Q: The target is a mannosyl-glycoprotein endo-beta-N-acetylglucosamidase-like domain-containing protein.

Target sequence: MNQRVYNILMLLLIGGLYGLYYIDYQEGHKEPEKVDVLRLEQPEFLLSEAPDDYLMEALEYYNIKHKNIVYAQAILETGHFQSKVCKEYNNLFGLYSSYKGDYYKFDHWSESVVAYLNYIQYRYKPPDDYYQFLINIGYAEDPQYVEKLKNIVKRYG

Starting nanobody, numbered sequentially along the chain: EVQLVESGGGLVKPGGSLRLSCAASGRPLSTLDMAWFRQAPGKEREFVSAINVLGDTHYADSVKGRFTISRDNAKNSLYLQMNSLRAEDTAVYYCAAEEVRPIHNPRDDFDYWGQGTLVTVSS

Predicted starting complex, target first:
């Protein structure tokens, strides 16, 4: 065997052994990535039986569009959270089931916020005027409804 | 645009069973109050059954105990299981849907209607 050929083969062998060592080192030092599961903290509004101080937090949490107007709707619909429908049905928006012949009943008032998002605001297309949107879907028959909302928004906005 | 397409109608003998389907498109069915109506020849359209977005069900007295309304949100479909069929159940059956509304604006008319599927109960 030629000495040059022997030297070349030894260099290839050394390089190959180094490559195998490097691969084995990577394999042997790969530990399963320890994924810390972040426990979702329960938002404080979910722990409150009353919406009074927590409704705006819930509106923000669920990314409700036009939250000041939606807050005003809840105030108007519930008589500032004093109605029987608010207290007994946990229904902040007066949502009604026509063939059941009764209001939707929720286990917690925040579920009515989710229902508002899913069943009312679902049809809203930003950046349309929200008051006109409420008129267009026939949210209320009262011709003064939007003006009542604007007055409430001024008071709390 | 919401579209509703009924299927599963046909001829069945008295005492038999039939399952109607309604495929919804353009909107998740889970966001709508759903119902079945029927219209027999020469009669006004009448309510059969409803299911709201929370899953509460309601039935006309004439079908209670024989018909079962259900939905499959994954298939975006509404169903009517009809058992113990009678000649008087012969009608065109319509799938209908309506938007959820507050009490201040109640409506009796549904917003969206299918084309109907014929059910004939005959010897």

A: All structures and binding effects here are computed predictions, presumably sensible estimates but not measurements.

Q: The first step is R101D, in CDR3. What does it do?

A: Binder Arg101 forms a backbone-to-backbone hydrogen bond with target Tyr96. The substitution is predicted to be harmful, so the starting design remains the running best. No reliable binding arrangement emerges, leaving no new contacts to explain why.

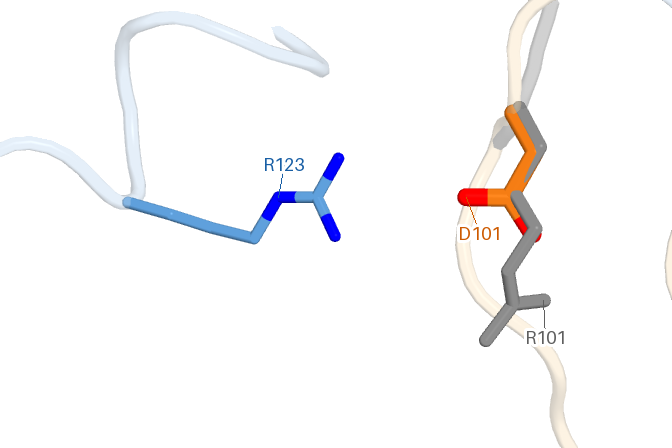
R101D near target Arg123, with the old side chain in gray, the new one in orange and the target in blue. Here and below, any dashes link polar atoms that lie close in one sampled model; the description keeps to bonds found in a majority of the models.

Q: What about H58D, in CDR2?

A: Binder His58 rests against target Tyr99. With aspartate, the design ranks higher and becomes the running best. Asp58 hydrogen-bonds to that tyrosine and forms a salt bridge with target Lys100. A carboxylate probably suits this spot because it can both accept a hydrogen bond and pair with the positive lysine.

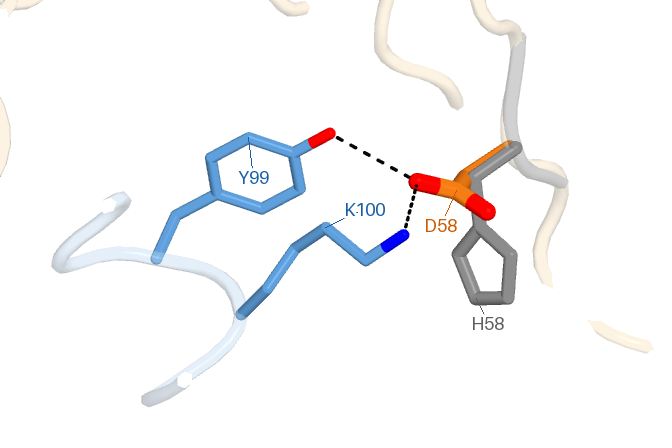
H58D with target Tyr99 and Lys100, the old binder superimposed on the new pose.

Q: How do T31V, D58E, I103A and P106A fare together?

A: Binder Thr31 grazes target Tyr119, and binder Asp58 engages target Tyr99 and Lys100. Binder Ile103 bonds backbone to backbone with target Gly94 and lies against target Tyr96 and Tyr103, while binder Pro106 also meets Tyr96.

The set is predicted to be tolerated, ranking about level, and is not kept. Binder Val31 nestles against target Tyr119 and Tyr122, and the alanines preserve their predecessors' contacts, but binder Glu58 gives up the hydrogen bond and salt bridge. Gains and losses may cancel.

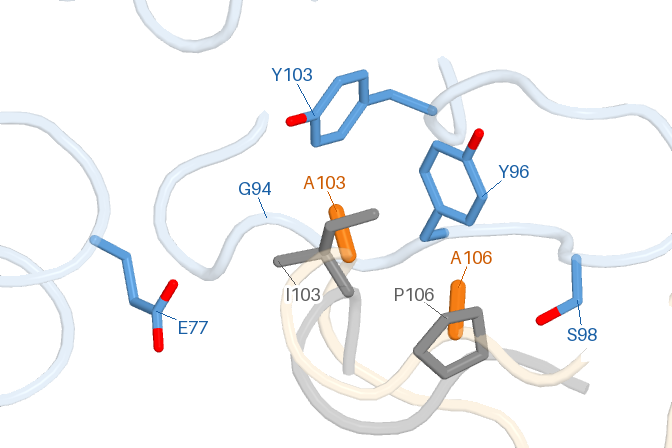
I103A and P106A with target Gly94, Tyr96 and Tyr103.

Q: And N105S alone, in CDR3?

A: Binder Asn105 sits against target Gly138. The modelled interface deteriorates sharply, so the running best stands. Ser105 touches target Ala140 instead, and binder His104 also meets Ala140 while losing target Tyr139 and Glu141. In this sequence context, the smaller side chain may let the loop settle less favorably.

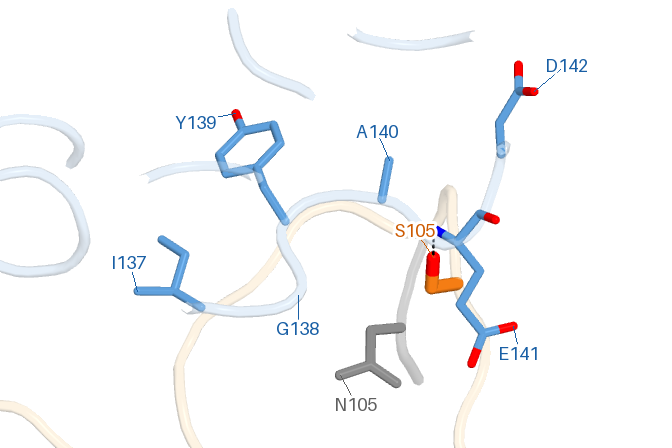
N105S beside the target stretch from Ile137 to Asp142.

Q: What happens with V53L, L54Q, D58S and P106Q?

A: Binder Val53 contacts target Tyr119, and binder Leu54 leans on target Tyr104 and Phe106. Binder Asp58 holds target Tyr99 and Lys100, and binder Pro106 meets target Tyr96.

This variant is expected to be a weaker binder and is dropped. Binder Leu53, Gln54 and Ser58 make backbone-involving hydrogen bonds with target Tyr104, Lys105 and Tyr99, respectively, and binder Gln106 stays on target Tyr96. Losing the position 58 salt bridge and the contact with target Phe106 may outweigh those gains, though no substitution is isolated.

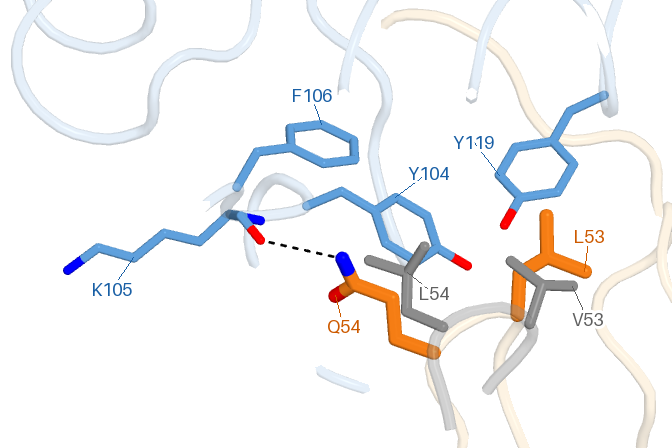
L54Q and V53L with target Tyr104, Lys105, Phe106 and Tyr119.

Q: How about S30N, L54V, P102L and R107S?

A: Binder Ser30 brushes target Tyr119, and binder Leu54 contacts target Tyr104 and Phe106. Binder Pro102 lies against target Gly138 and Tyr139, while the backbone of binder Arg107 hydrogen-bonds to target Ser98.

The combination ranks far lower and is discarded. The complex cannot be modelled with confidence, so contacts cannot show which change is responsible.

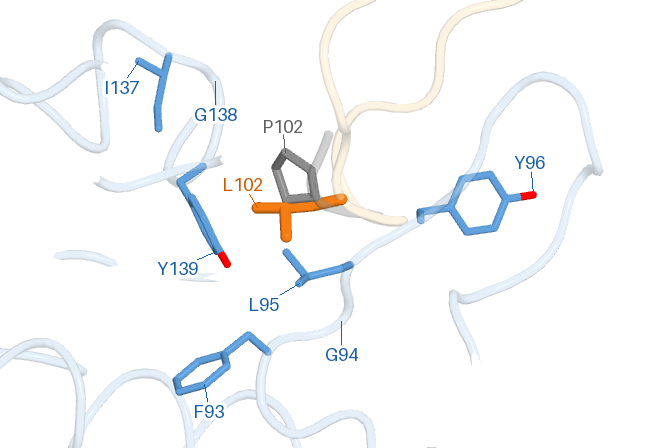
P102L with target Phe93 through Tyr96 and Ile137 through Tyr139.

Q: What comes of T31V, I103R, N105S and P106A?

A: Binder Thr31 only skims target Tyr119, and binder Ile103 engages target Gly94, Tyr96 and Tyr103. Binder Asn105 and Pro106 touch target Gly138 and Tyr96, respectively.

The modelled interface improves, and all four substitutions join H58D in the running best. Binder Val31 fits against target Tyr119 and Tyr122, while binder Arg103 and Ala106 retain the earlier contacts. Binder Ser105 now hydrogen-bonds to the backbone of target Gly138 and Tyr139, and binder Arg107 gains a salt bridge with target Glu141.

N105S alone is predicted to be very damaging, so context matters. Its new neighbors may position the loop so that the serine hydroxyl finds partners, but the credit belongs to the group.

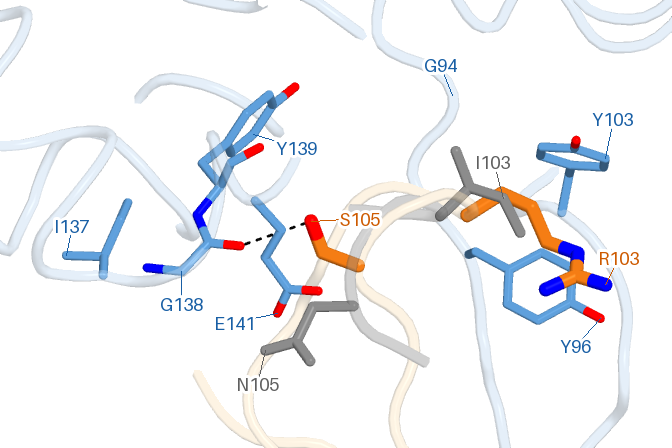
I103R and N105S with target Gly94, Tyr96, Tyr103, Gly138, Tyr139 and Glu141.

Q: What does P102D do in that loop?

A: Binder Pro102 rests on target Tyr139. Replacing it is predicted to be highly damaging, and the proline stays. Asp102 gains a backbone hydrogen bond with that tyrosine but brings its negative charge close to target Glu77, which loses its hydrogen bond with binder His104. Charge repulsion is a plausible cause, perhaps along with the loss of proline's rigidity.

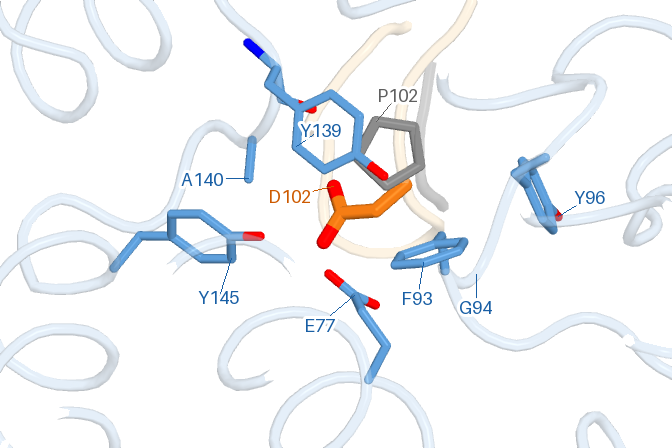
P102D with target Glu77, Tyr139 and Ala140.

Q: And P102I, R103K, H104R and A106L together?

A: Binder Pro102 meets target Tyr139, binder Arg103 engages target Gly94, Tyr96 and Tyr103, and binder Ala106 touches target Tyr96. Binder His104 hydrogen-bonds to target Glu77 and lies against target Tyr139 and Tyr145.

The result ranks far lower, leaving the running best unchanged. Binder Ile102 contacts target Gly94, Tyr139 and Ala140, but binder Lys103 lacks the backbone bond to Gly94. Binder Arg104 trades the histidine's partners for target Glu141, which binder Leu106 scarcely reaches, and binder Ser105 loses its bonds to the target backbone. The loop's fit seems to depend on shape as well as charge.

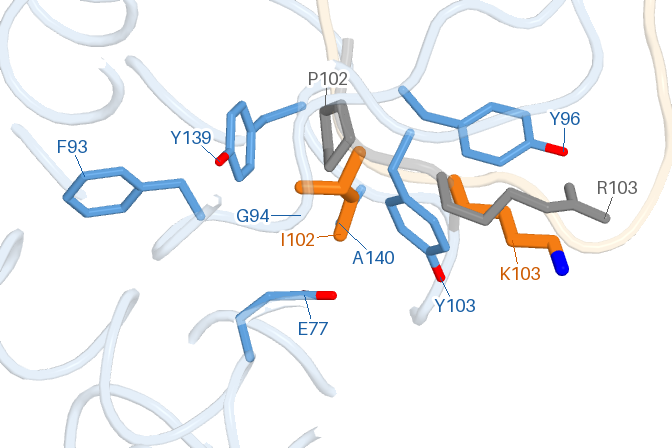
P102I and R103K with target Gly94, Tyr96, Tyr103, Tyr139 and Ala140.

Q: What about L32F and M34V in CDR1, with N52D in CDR2?

A: Binder Leu32 and Met34 have no consistent contact with the target, while binder Asn52 touches target Tyr104. This step is predicted to be advantageous, and all three substitutions enter the running best.

Binder Asp52 keeps that contact and forms a salt bridge with target Lys100, as binder Asp56 now does too. Binder Asp33 gains a hydrogen bond to target Ser97 and contact with target Tyr99. More negative charge around the lysine is a likely contributor. Binder Phe32 and Val34 still lack steady target contacts, but they could help indirectly by shaping CDR1.

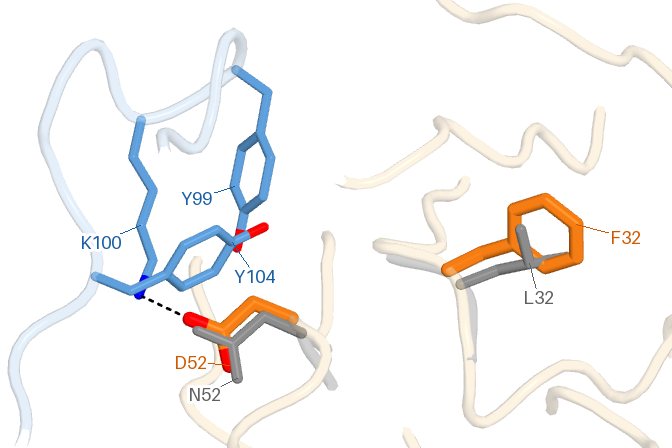
N52D and L32F with target Tyr99, Lys100 and Tyr104.

Q: How does V100A, in CDR3, turn out?

A: Binder Val100 is tucked against target Leu95 and Tyr119. The alanine variant is expected to be a much weaker binder and is set aside. Ala100 makes only glancing contact with target Tyr119 and Ile120, suggesting that a methyl group is too small for this hydrophobic patch.

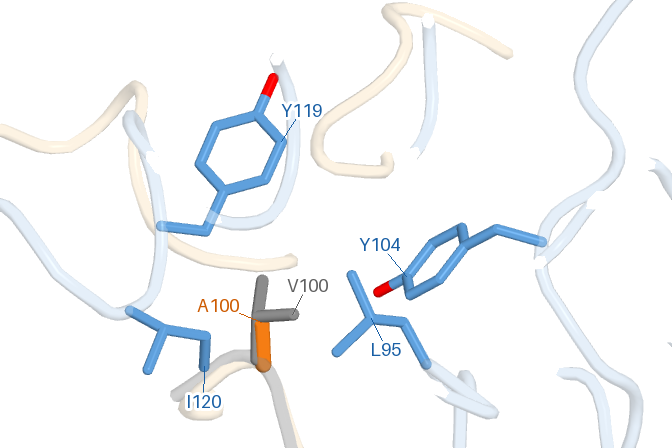
V100A with target Leu95, Tyr104, Tyr119 and Ile120.

Q: What follows from D33Y, E99D and F110M?

A: Binder Asp33 hydrogen-bonds to target Ser97 and Tyr104 and, like binder Phe110, touches target Tyr99. Binder Glu99 forms a salt bridge with target Arg123.

The modelled interface deteriorates, so none is kept. Binder Tyr33 lies against target Tyr99 and Lys100 without the aspartate's hydrogen bonds, and the shorter binder Asp99 hardly reaches target Arg123. Binder Met110 still contacts target Tyr99, but binder Ala50 and Asp58 lose it. The missing polar links and crowding by the new ring may both contribute.

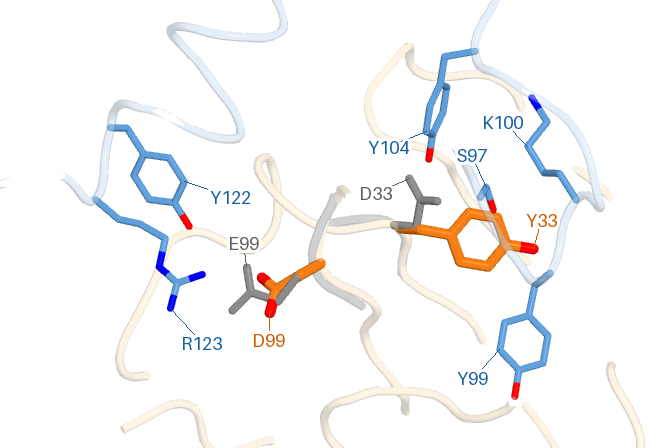
D33Y and E99D with target Ser97, Tyr99, Lys100, Tyr104 and Arg123.

Q: And D33Y combined with S30M and V100L?

A: Binder Ser30 grazes target Tyr119, binder Asp33 bonds to target Ser97 and Tyr104, and binder Val100 sits against target Leu95 and Tyr119.

This set is predicted to be very harmful, and the running best holds. Binder Met30 remains peripheral, and binder Leu100 adds contact with target Tyr104. Binder Tyr33 again meets target Tyr99 and Lys100, while binder Asp58 and Asp56 lose their respective bonds to those residues. The bulky ring may disturb this polar network, although D33Y never appears alone.

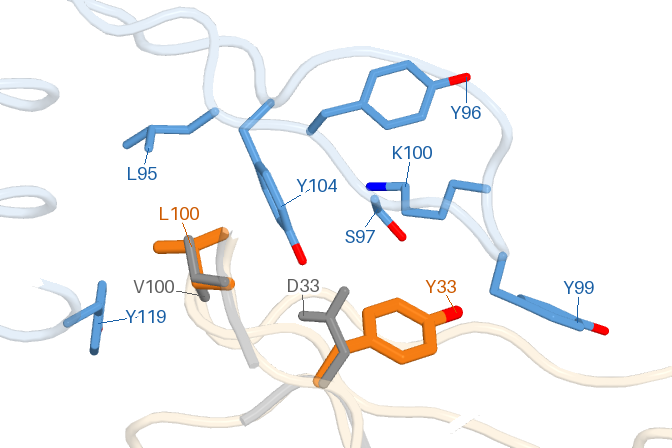
V100L and D33Y with target Leu95, Ser97, Tyr99, Lys100, Tyr104 and Tyr119.

Q: What is the effect of R101K?

A: Binder Arg101 pairs its backbone with that of target Tyr96. Lysine ranks lower, so arginine is retained. The backbone bond survives, but binder His104 loses target Glu77, Tyr139 and Tyr145 and touches target Glu141 instead. Since both lysine and aspartate rank below arginine, positive charge alone seems insufficient, and arginine's longer, branched end may help organize the loop.

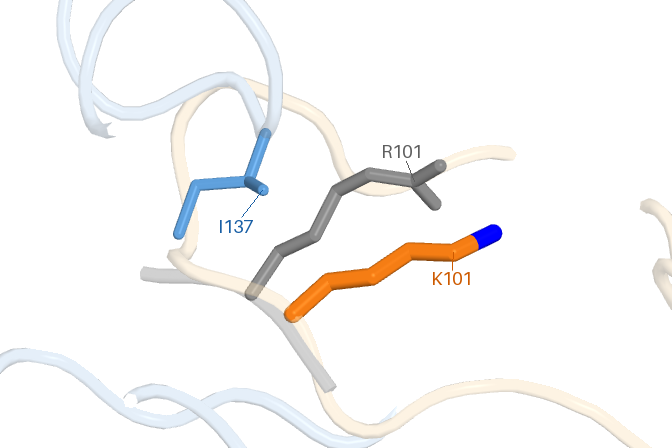
R101K with target Ile137.

Q: How do E98V, V100I and R101Q fare?

A: Binder Glu98 hydrogen-bonds to the backbone of target Ser98, binder Val100 contacts target Leu95 and Tyr119, and binder Arg101 bonds to target Tyr96.

The design ranks far lower and is not carried forward. Binder Ile100 adds contact with target Tyr104 and a backbone hydrogen bond to target Arg123, and binder Gln101 keeps the bond to target Tyr96. However, binder Val98 loses the glutamate's hydrogen bond, and binder Asp58 and His104 lose theirs to target Tyr99 and Glu77. The added contacts apparently cannot compensate.

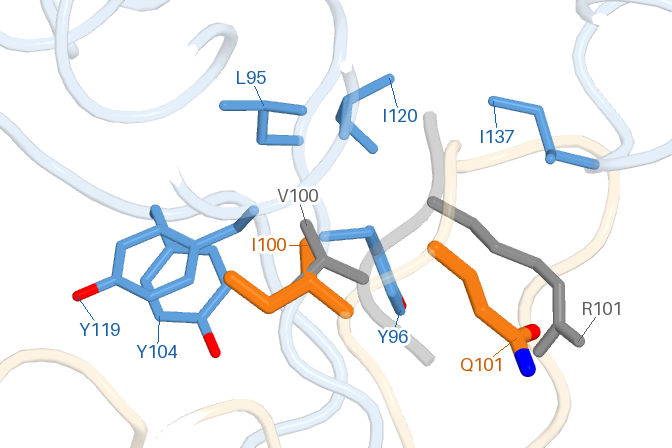
V100I and R101Q with target Leu95, Tyr96, Tyr104 and Tyr119.

Q: Which design is best overall?

A: It carries T31V, L32F, M34V, N52D, H58D, I103R, N105S and P106A. It ranks far higher than the start, and its interface is predicted with confidence.

Its sequence is: EVQLVESGGGLVKPGGSLRLSCAASGRPLSVFDVAWFRQAPGKEREFVSAIDVLGDTDYADSVKGRFTISRDNAKNSLYLQMNSLRAEDTAVYYCAAEEVRPRHSARDDFDYWGQGTLVTVSS

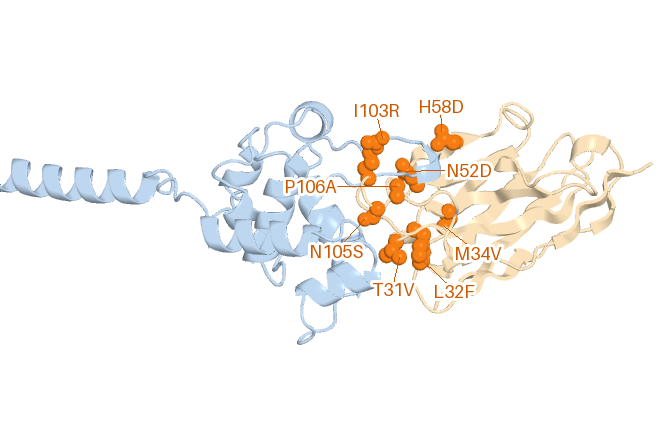
The whole final complex, with the target pale blue, the binder pale orange and side chains that differ from the start as orange spheres.

Q: What does this target want from a binder?

A: The predictions favor short acidic side chains around target Ser97, Tyr99, Lys100 and Tyr104. In the final model, binder Asp52 and Asp56 pair with the lysine, while binder Asp33 and Asp58 supply hydrogen bonds. Only Asp58 has its benefit shown in isolation. Longer glutamates at binder positions 98 and 99 reach target Ser98 and Arg123.

They also favor nonpolar contact with the target's aromatic and aliphatic surfaces. Binder Val100 covers target Leu95 and Tyr119, binder Val31 meets target Tyr119 and Tyr122, and binder Leu54 meets target Tyr104 and Phe106.

Along CDR3, they favor binder Arg101, Pro102 and Arg103, with backbone bonds to target Tyr96 and Gly94, and binder His104 bonded to target Glu77. Binder Ser105 is favored only alongside its accompanying substitutions.

The predictions disfavor shrinking binder Val100, exchanging binder Arg101 even for lysine, and placing an acid at binder position 102 beside target Glu77. Less certainly, they also argue against a bulky ring at binder position 33.